Mutating a nanobody against an AlpA family transcriptional regulator

The target was an AlpA family transcriptional regulator: MTDNTPRLIGRKDAAAYCGIAESTFSLWVATYKMPPCISGTRKWDRRAIDAKLDEISGLTPADQEDPYDKWMREHPDR

The starting nanobody, numbered sequentially along its chain, was: EVQLVESGGGLVQPGGSLTLSCAASGSDSPMETMAWYRQAPGKKRELVAGIAIDGGAIYMDSVKGRFTISRDNAKNSVYLQMNSLRAEDTAVYYCAANDYDYYEGFKYWGQGTLVTVSS

Co-folded model of the target and the binder:
Amino acid sequence: MTDNTPRLIGRKDAAAYCGIAESTFSLWVATYKMPPCISGTRKWDRRAIDAKLDEISGLTPADQEDPYDKWMREHPDR
Amino acid sequence: EVQLVESGGGLVQPGGSLTLSCAASGSDSPMETMAWYRQAPGKKRELVAGIAIDGGAIYMDSVKGRFTISRDNAKNSVYLQMNSLRAEDTAVYYCAANDYDYYEGFKYWGQGTLVTVSS
């Protein structure tokens, strides 16, 4: 098994990494469930994917503010 | 260029149903992703449901079990079946789409169709 996996990966490999269909990955990018590709490249950073999954899964490290505000300014009734 | 035209909005009583339709024109290929958003007066535009070209769908929590998104790739169209409608579903509903696989957010937007849920 090779440990030399690229950090920047295309949609096919990013979707496979997440265990979802390629077009589903694109839907998740469009709806902000996944990070955007690196501008101009159509490549995704695996660490950015991991960070987004950690956020969704509630695994965000303590004391770190996520990219959205912690308690959701879009929804004041929280 | 790609244009999205929504239809199917209207006035409906609580508990009623509506089907929204949106057709994409100006592209030789089906849209990679399509979605419905809505905006009620004084509120932010919010995602209602999205669907990928292969049929994979996502829904906001408040509409799960009541709304169903579907698409017809041959017609380059997306549909939103809205059942068990509530007053809080009243909004302008917008169709959104991307033709490619890498967009954050949506590139193309329709003009909107009004759905009013009222007694």
């Amino acid at each position: 098994m090779t440990d030399n996996t690229p950090r920047l990966i295309g949609r096919k490999d990013a979707a496979a990494y997440c265990g979802i269909a390629e077009s589903t990955f694109s839907l998740w990018v469009a709806t902000y469930k996944m990070p955007p590709c690196i501008s101009g490249t159509r490549k995704w950073d695996r660490r950015a994917i991991d960070a987004k999954l950690d956020e969704i899964s509630g695994l965000t490290p303590a004391d770190q503010e996520d990219p959205y505000d912690k308690w959701m300014r879009e929804h004041p009734d929280r | 260029e790609v244009q999205l035209v929504e239809s199917g909005g209207g006035l409906v009583q609580p508990g009623g149903s509506l089907t929204l339709s949106c057709a994409a024109s100006g592209s030789d290929s089906p849209m990679e992703t399509m979605a419905w958003y809505r905006q009620a007066p004084g509120k932010k535009r919010e995602l209602v449901a999205g669907i990928a070209i292969d049929g994979g769908a996502i829904y906001m929590d408040s509409v799960k079990g009541r709304f169903t998104i579907s698409r017809d790739n041959a017609k380059n169209s997306v549909y939103l079946q809205m059942n068990s409608l509530r007053a809080e579903d009243t909004a302008v509903y917008y169709c959104a789409a991307n033709d490619y696989d890498y967009y954050e957010g949506f590139k193309y937007w329709g003009q909107g169709t009004l759905v009013t849920v009222s007694s």

All structures and binding changes described here were computed, and none was checked by measurement.

Round 1 changed E to K at position 104, and the binder was predicted to bind about as readily as before. In this CDR3 position, glutamate and lysine both rested against target Y32 and P36. Since the charge could be reversed with so little effect, the contact probably depended more on the carbon stem of the side chain than on its tip. The starting design remained the incumbent.

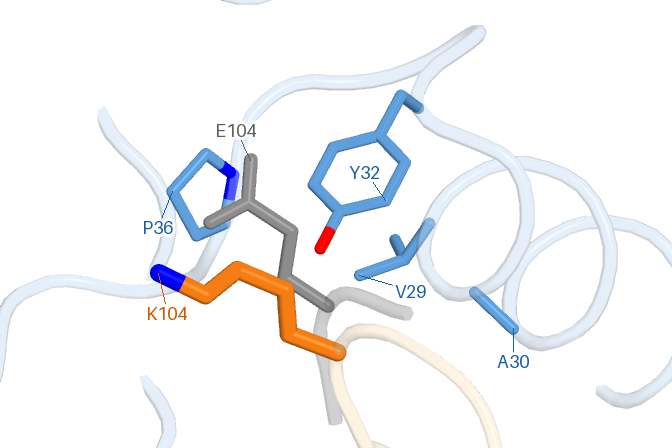
E to K at position 104 beside target V29, A30, Y32 and P36, with the old side chain gray, the new one orange and target residues blue. Here and below, any dashes link polar atoms that lie close in one sampled model; the text follows the consensus of the predictions, so the two can differ.

For round 2, A to R at position 52, the prediction was a large loss in affinity. The CDR2 alanine had sat against target S23 and L27, whereas the arginine variant could not be placed reliably on the target. A long, charged side chain probably did not fit where a methyl group had been, and alanine was kept.

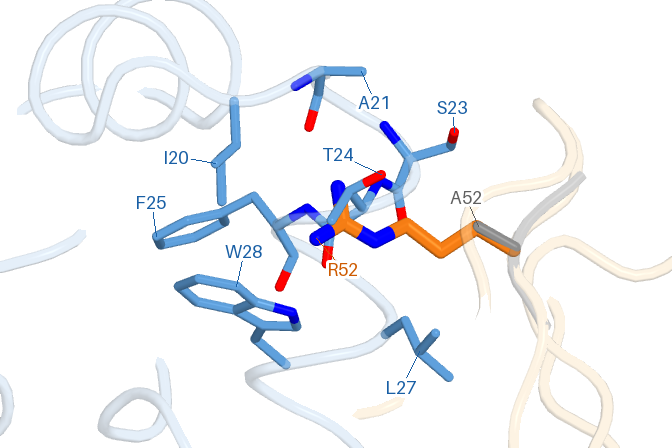
A to R at position 52, overlaid on the earlier pose, near target S23, T24, L27 and W28.

With D to T at position 54 in round 3, the modelled interaction was essentially unaffected. Aspartate in this CDR2 position formed a hydrogen bond with target S23, and so did threonine. A small polar group seemed sufficient, with or without a negative charge. The incumbent kept D54.

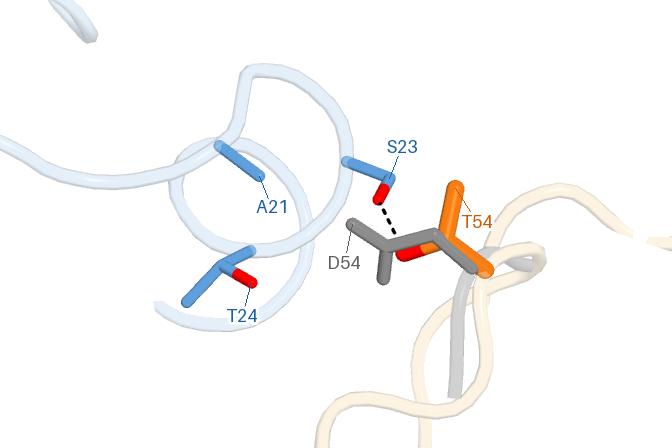
D to T at position 54, with target A21, S23 and T24.

Introducing Y to F at position 102 in round 4 left predicted binding intact. Either ring lay against target R42 and W44, suggesting that this CDR3 contact relied on the aromatic surface and had little need of the tyrosine hydroxyl. The mutation was not carried forward.

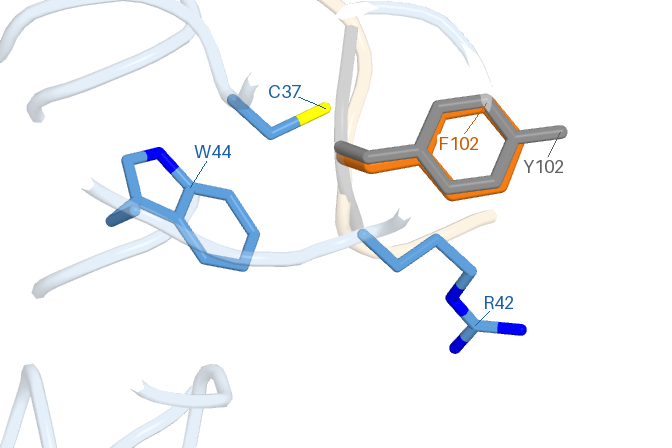
Y to F at position 102, with target C37, R42 and W44.

Round 5 changed N to F at position 98, and the binder was expected to bind far less readily. This CDR3 asparagine had only grazed target A30, and the variant gave no dependable bound structure. So light a contact did not explain the loss, although the bulky ring may have crowded the interface or distorted the loop. N98 stayed.

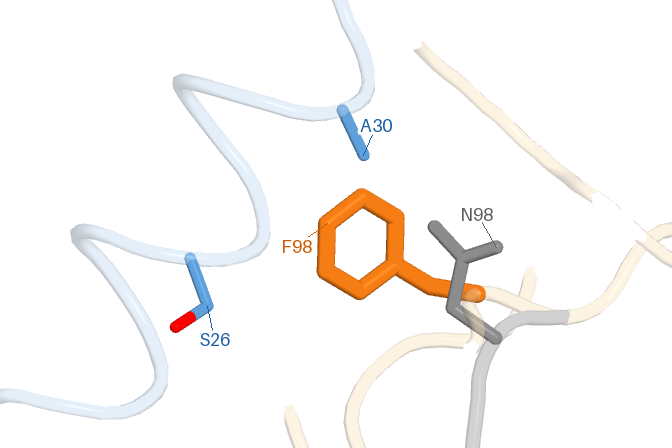
N to F at position 98, overlaid on the earlier pose, near target S26 and A30.

The computed verdict on round 6, I to E at position 58, was no real difference. The CDR2 isoleucine had touched target L27, T31 and K33. Glutamate kept L27, lost T31, lay against and hydrogen-bonded to W28, and formed a salt bridge with K33. The new polar bonds may only have repaid the cost of drawing a charge out of water and giving up nonpolar contact. The incumbent stood.

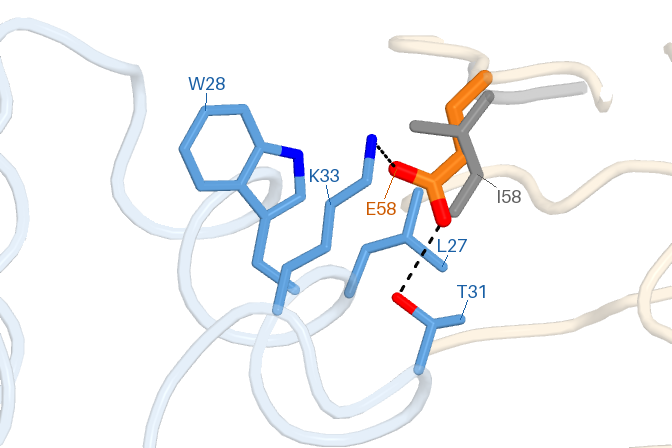
I to E at position 58, with target L27, W28, T31 and K33.

With A to Y at position 52 in round 7, the modelled interaction suffered badly. Alanine's fit against target S23 and L27 gave way to a complex too uncertain to interpret, and the mutation was dropped. An aromatic residue had now fared as poorly as a charged one, pointing to size as the shared problem.

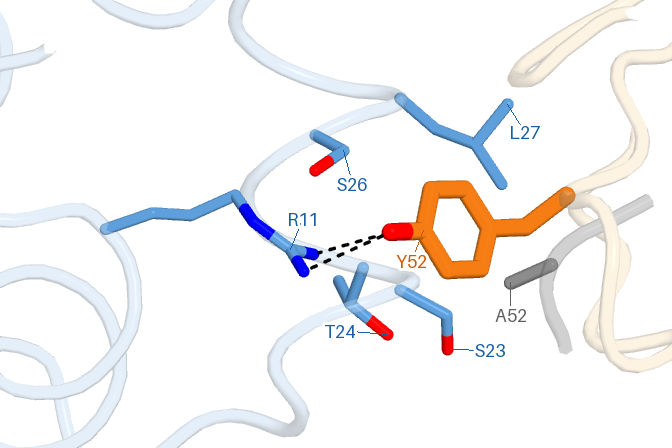
A to Y at position 52, with target R11, S23, T24, S26 and L27.

Introducing G to Y at position 50 in round 8 sharply lowered predicted binding. The glycine, at the start of CDR2, had made marginal contact with target L27, and no trustworthy placement emerged for the variant. Having no side chain here may have been what let the target approach closely. G50 was retained.

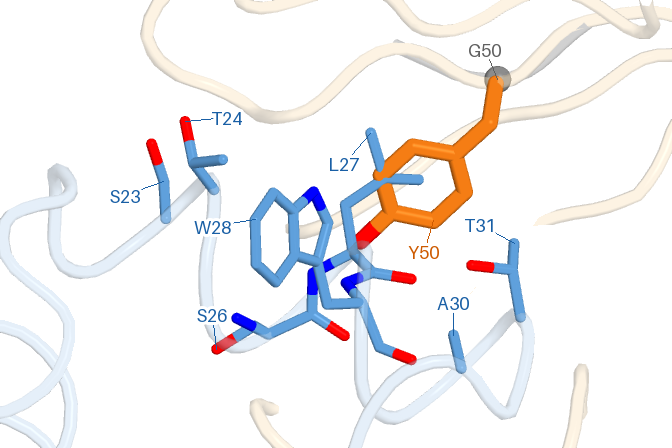
G to Y at position 50, overlaid on the earlier pose, near target S26, L27, W28, A30 and T31.

Round 9 changed E to Y at position 104, and the binder was predicted to bind more readily. Tyrosine kept the glutamate's contacts with target Y32 and P36 and extended them to V29 and P35. This patch was largely nonpolar, and aromatic rings sit well against prolines, so tyrosine probably covered it better than either glutamate or lysine had. The variant became the incumbent.

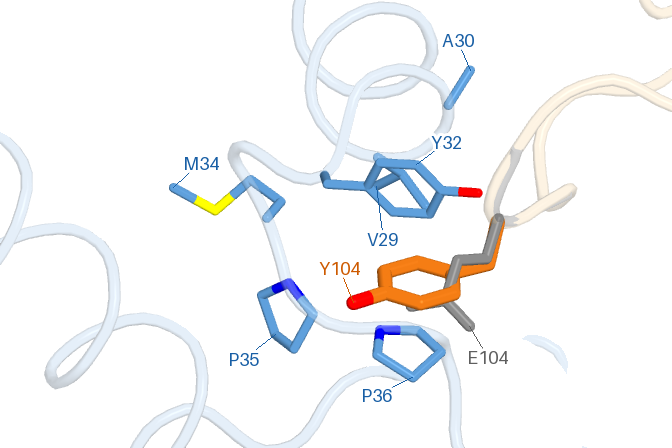
E to Y at position 104, with target V29, Y32, P35 and P36.

For round 10, G to L at position 105, the prediction was a loss in affinity. The backbone of this CDR3 glycine had hydrogen-bonded to the backbone of target A30. Leucine lost that bond and instead met target Y32, along with Y68 and W71 near the C-terminus. The added nonpolar contact apparently could not replace the close backbone pairing, and glycine stayed.

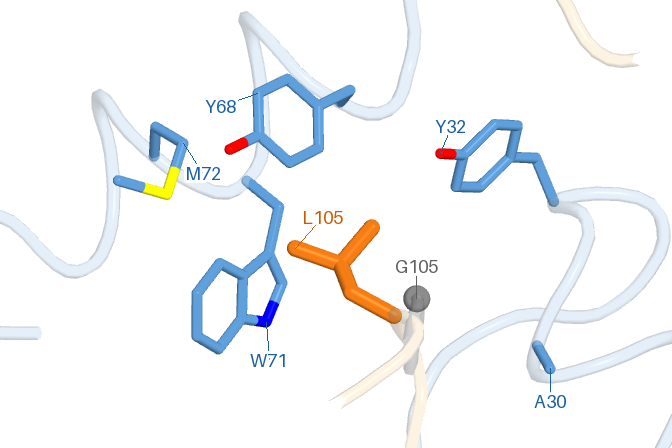
G to L at position 105, with the old binder overlaid on the new pose, near target A30, Y32, Y68 and W71.

With G to R at position 50 in round 11, the modelled interaction suffered severely. Where glycine had brushed target L27, arginine left the binder without a credible position on the target. Together with the tyrosine result, this suggested that there was no room for a large side chain, whether rigid or flexible. The mutation was discarded.

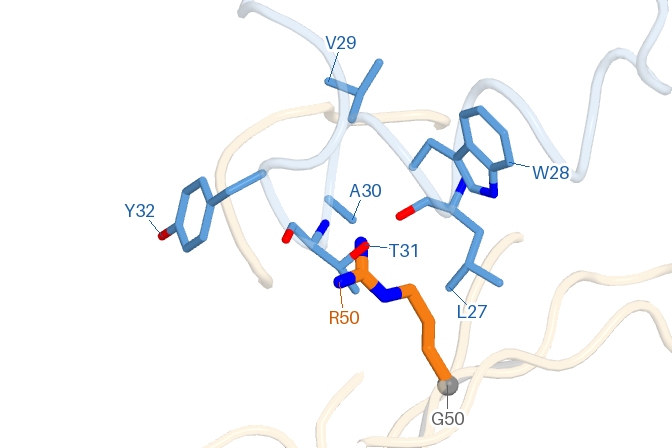
G to R at position 50, overlaid on the earlier pose, near target L27, W28, A30 and T31.

Introducing G to M at position 105 in round 12 lowered predicted binding. Methionine reached target W71, but the backbone bond to target A30 disappeared again. Elsewhere, binder D54 gained a backbone hydrogen bond to target S23, and binder Y104 also met target W71. These additions did not rescue the variant, which strengthened the case that the glycine's backbone bond mattered. G105 was kept.

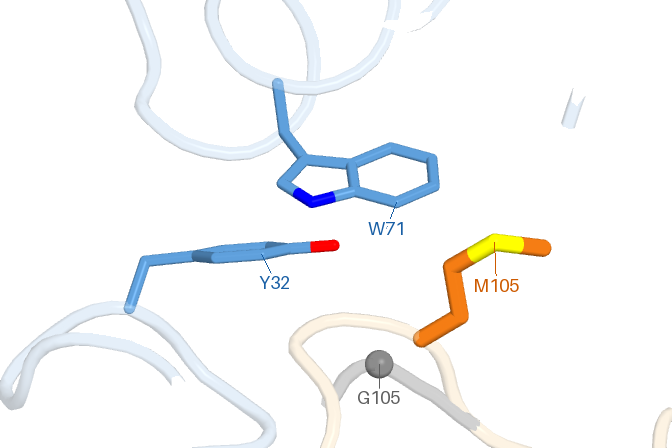
G to M at position 105, with the old binder overlaid on the new pose, near target Y32 and W71.

Round 13 changed I to V at position 51, and the binder was expected to bind much as before. Both residues only skimmed target L27, so shortening this CDR2 side chain probably removed little from the interface. The incumbent was unchanged.

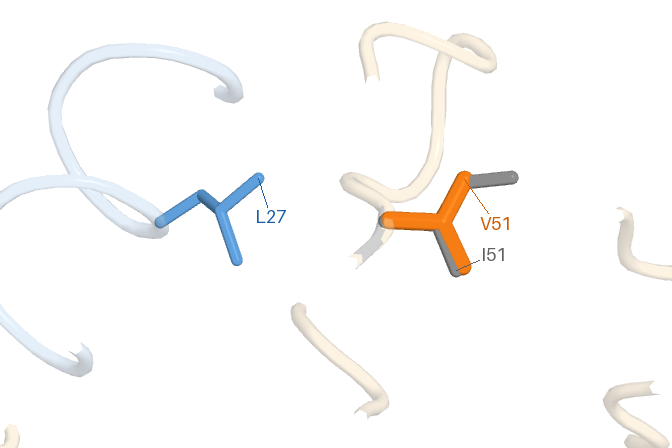
I to V at position 51, with the old binder overlaid on the new pose, near target L27.

The computed verdict on round 14, T to H at position 33, was little or no difference in affinity. The CDR1 threonine had rested on target S26 and L27, and histidine reached A30 as well. Covering more of this target helix was apparently not enough by itself, and the mutation was not adopted.

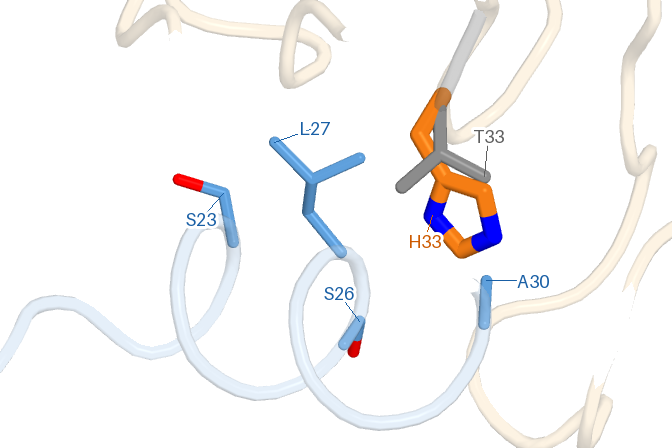
T to H at position 33, with target S23, S26, L27 and A30.

With T to P at position 33 in round 15, the modelled interaction benefited. Proline kept target S26 and L27 and added A30, while binder E32 lost its salt bridge to target R11. Histidine had touched the same residues without a gain, so the contacts alone did not explain the result. The compact proline ring may have fitted the helix more closely or stiffened CDR1 in a useful shape. This variant, carrying P33 and Y104, became the incumbent.

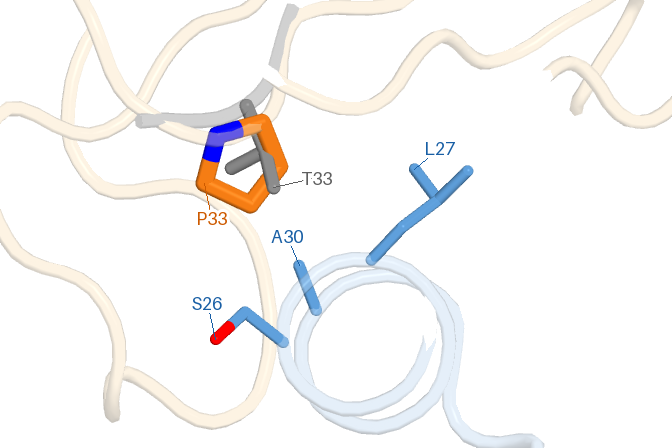
T to P at position 33, with the old binder overlaid on the new pose, near target S26, L27 and A30.

Introducing G to N at position 56 in round 16 left predicted binding about where it was. The CDR2 glycine had been just within reach of target L27, whereas asparagine formed a hydrogen bond with target T24. Such a bond may gain little when it merely replaces bonds to water. G56 stayed.

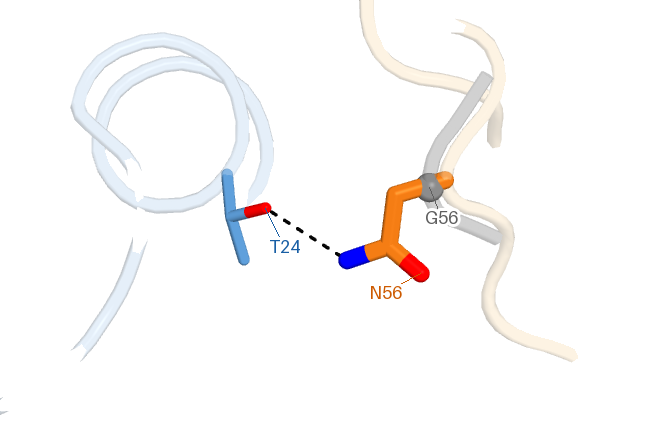
G to N at position 56, with target T24.

Round 17 changed I to L at position 58, and the binder was predicted to bind about as well as the incumbent. Isoleucine now lay against target L27 and T31, and leucine kept L27 while trading T31 for K33. As with glutamate earlier, the position seemed able to exchange neighboring contacts at little cost. Isoleucine was retained.

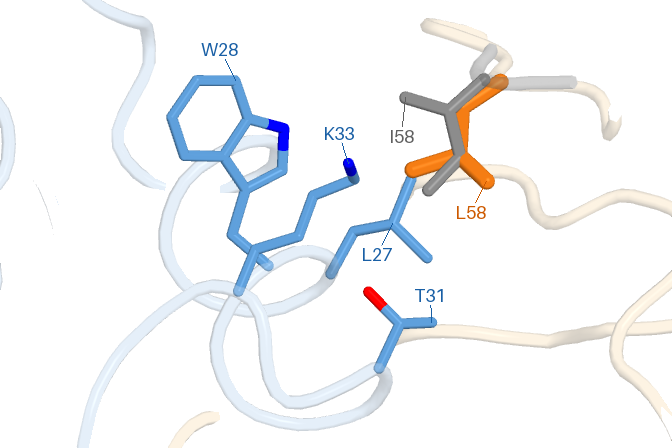
I to L at position 58, with target L27, W28, T31 and K33.

For round 18, P to I at position 30, the prediction was no real change in affinity. Neither residue made a consistent contact with the target from this CDR1 position, which probably accounted for the result. The mutation was not kept.

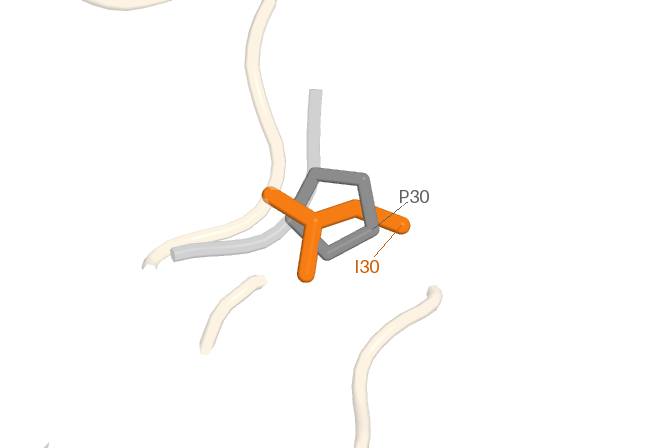
P to I at position 30, with no target residue near enough to be drawn.

The best design overall combined T to P at position 33 with E to Y at position 104. It was predicted to bind far better than the starting nanobody, with moderate confidence in its modelled interface.

Its sequence was: EVQLVESGGGLVQPGGSLTLSCAASGSDSPMEPMAWYRQAPGKKRELVAGIAIDGGAIYMDSVKGRFTISRDNAKNSVYLQMNSLRAEDTAVYYCAANDYDYYYGFKYWGQGTLVTVSS

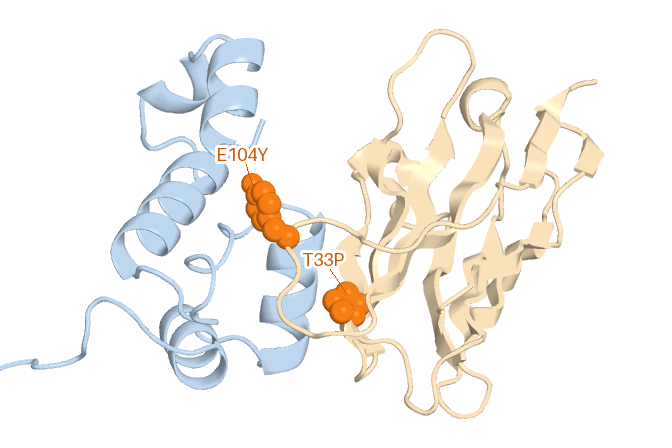
The whole final complex, with the target pale blue, the binder pale orange and the mutated side chains P33 and Y104 as orange spheres.

The predictions favored a binder that fitted closely along the target helix from S23 to T31 and covered the nonpolar patch beside it. That meant proline at binder position 33, against target S26, L27 and A30, and tyrosine in preference to a charged residue at position 104, over target V29, Y32, P35 and P36. Binder position 102 accepted either tyrosine or phenylalanine against target R42 and W44, and position 54 accepted either small polar residue tried against target S23. Position 58 tolerated isoleucine, leucine or glutamate, all of which touched target L27.

Other parts of the interface were never mutated, so their preferences remained unknown. Binder D101 formed a salt bridge with target R11 and a backbone hydrogen bond with target S26, binder F106 covered target A30 and T31, and L47 in the binder's framework met target T31.

The predictions argued most strongly against bulk at binder G50, A52 and N98, even where the original residue hardly reached the target. They also favored keeping glycine at position 105, with its backbone bond to target A30. New polar bonds from positions 56 and 58 brought no clear predicted gain, and extra nonpolar contact did not pay when it came at the expense of that backbone bond.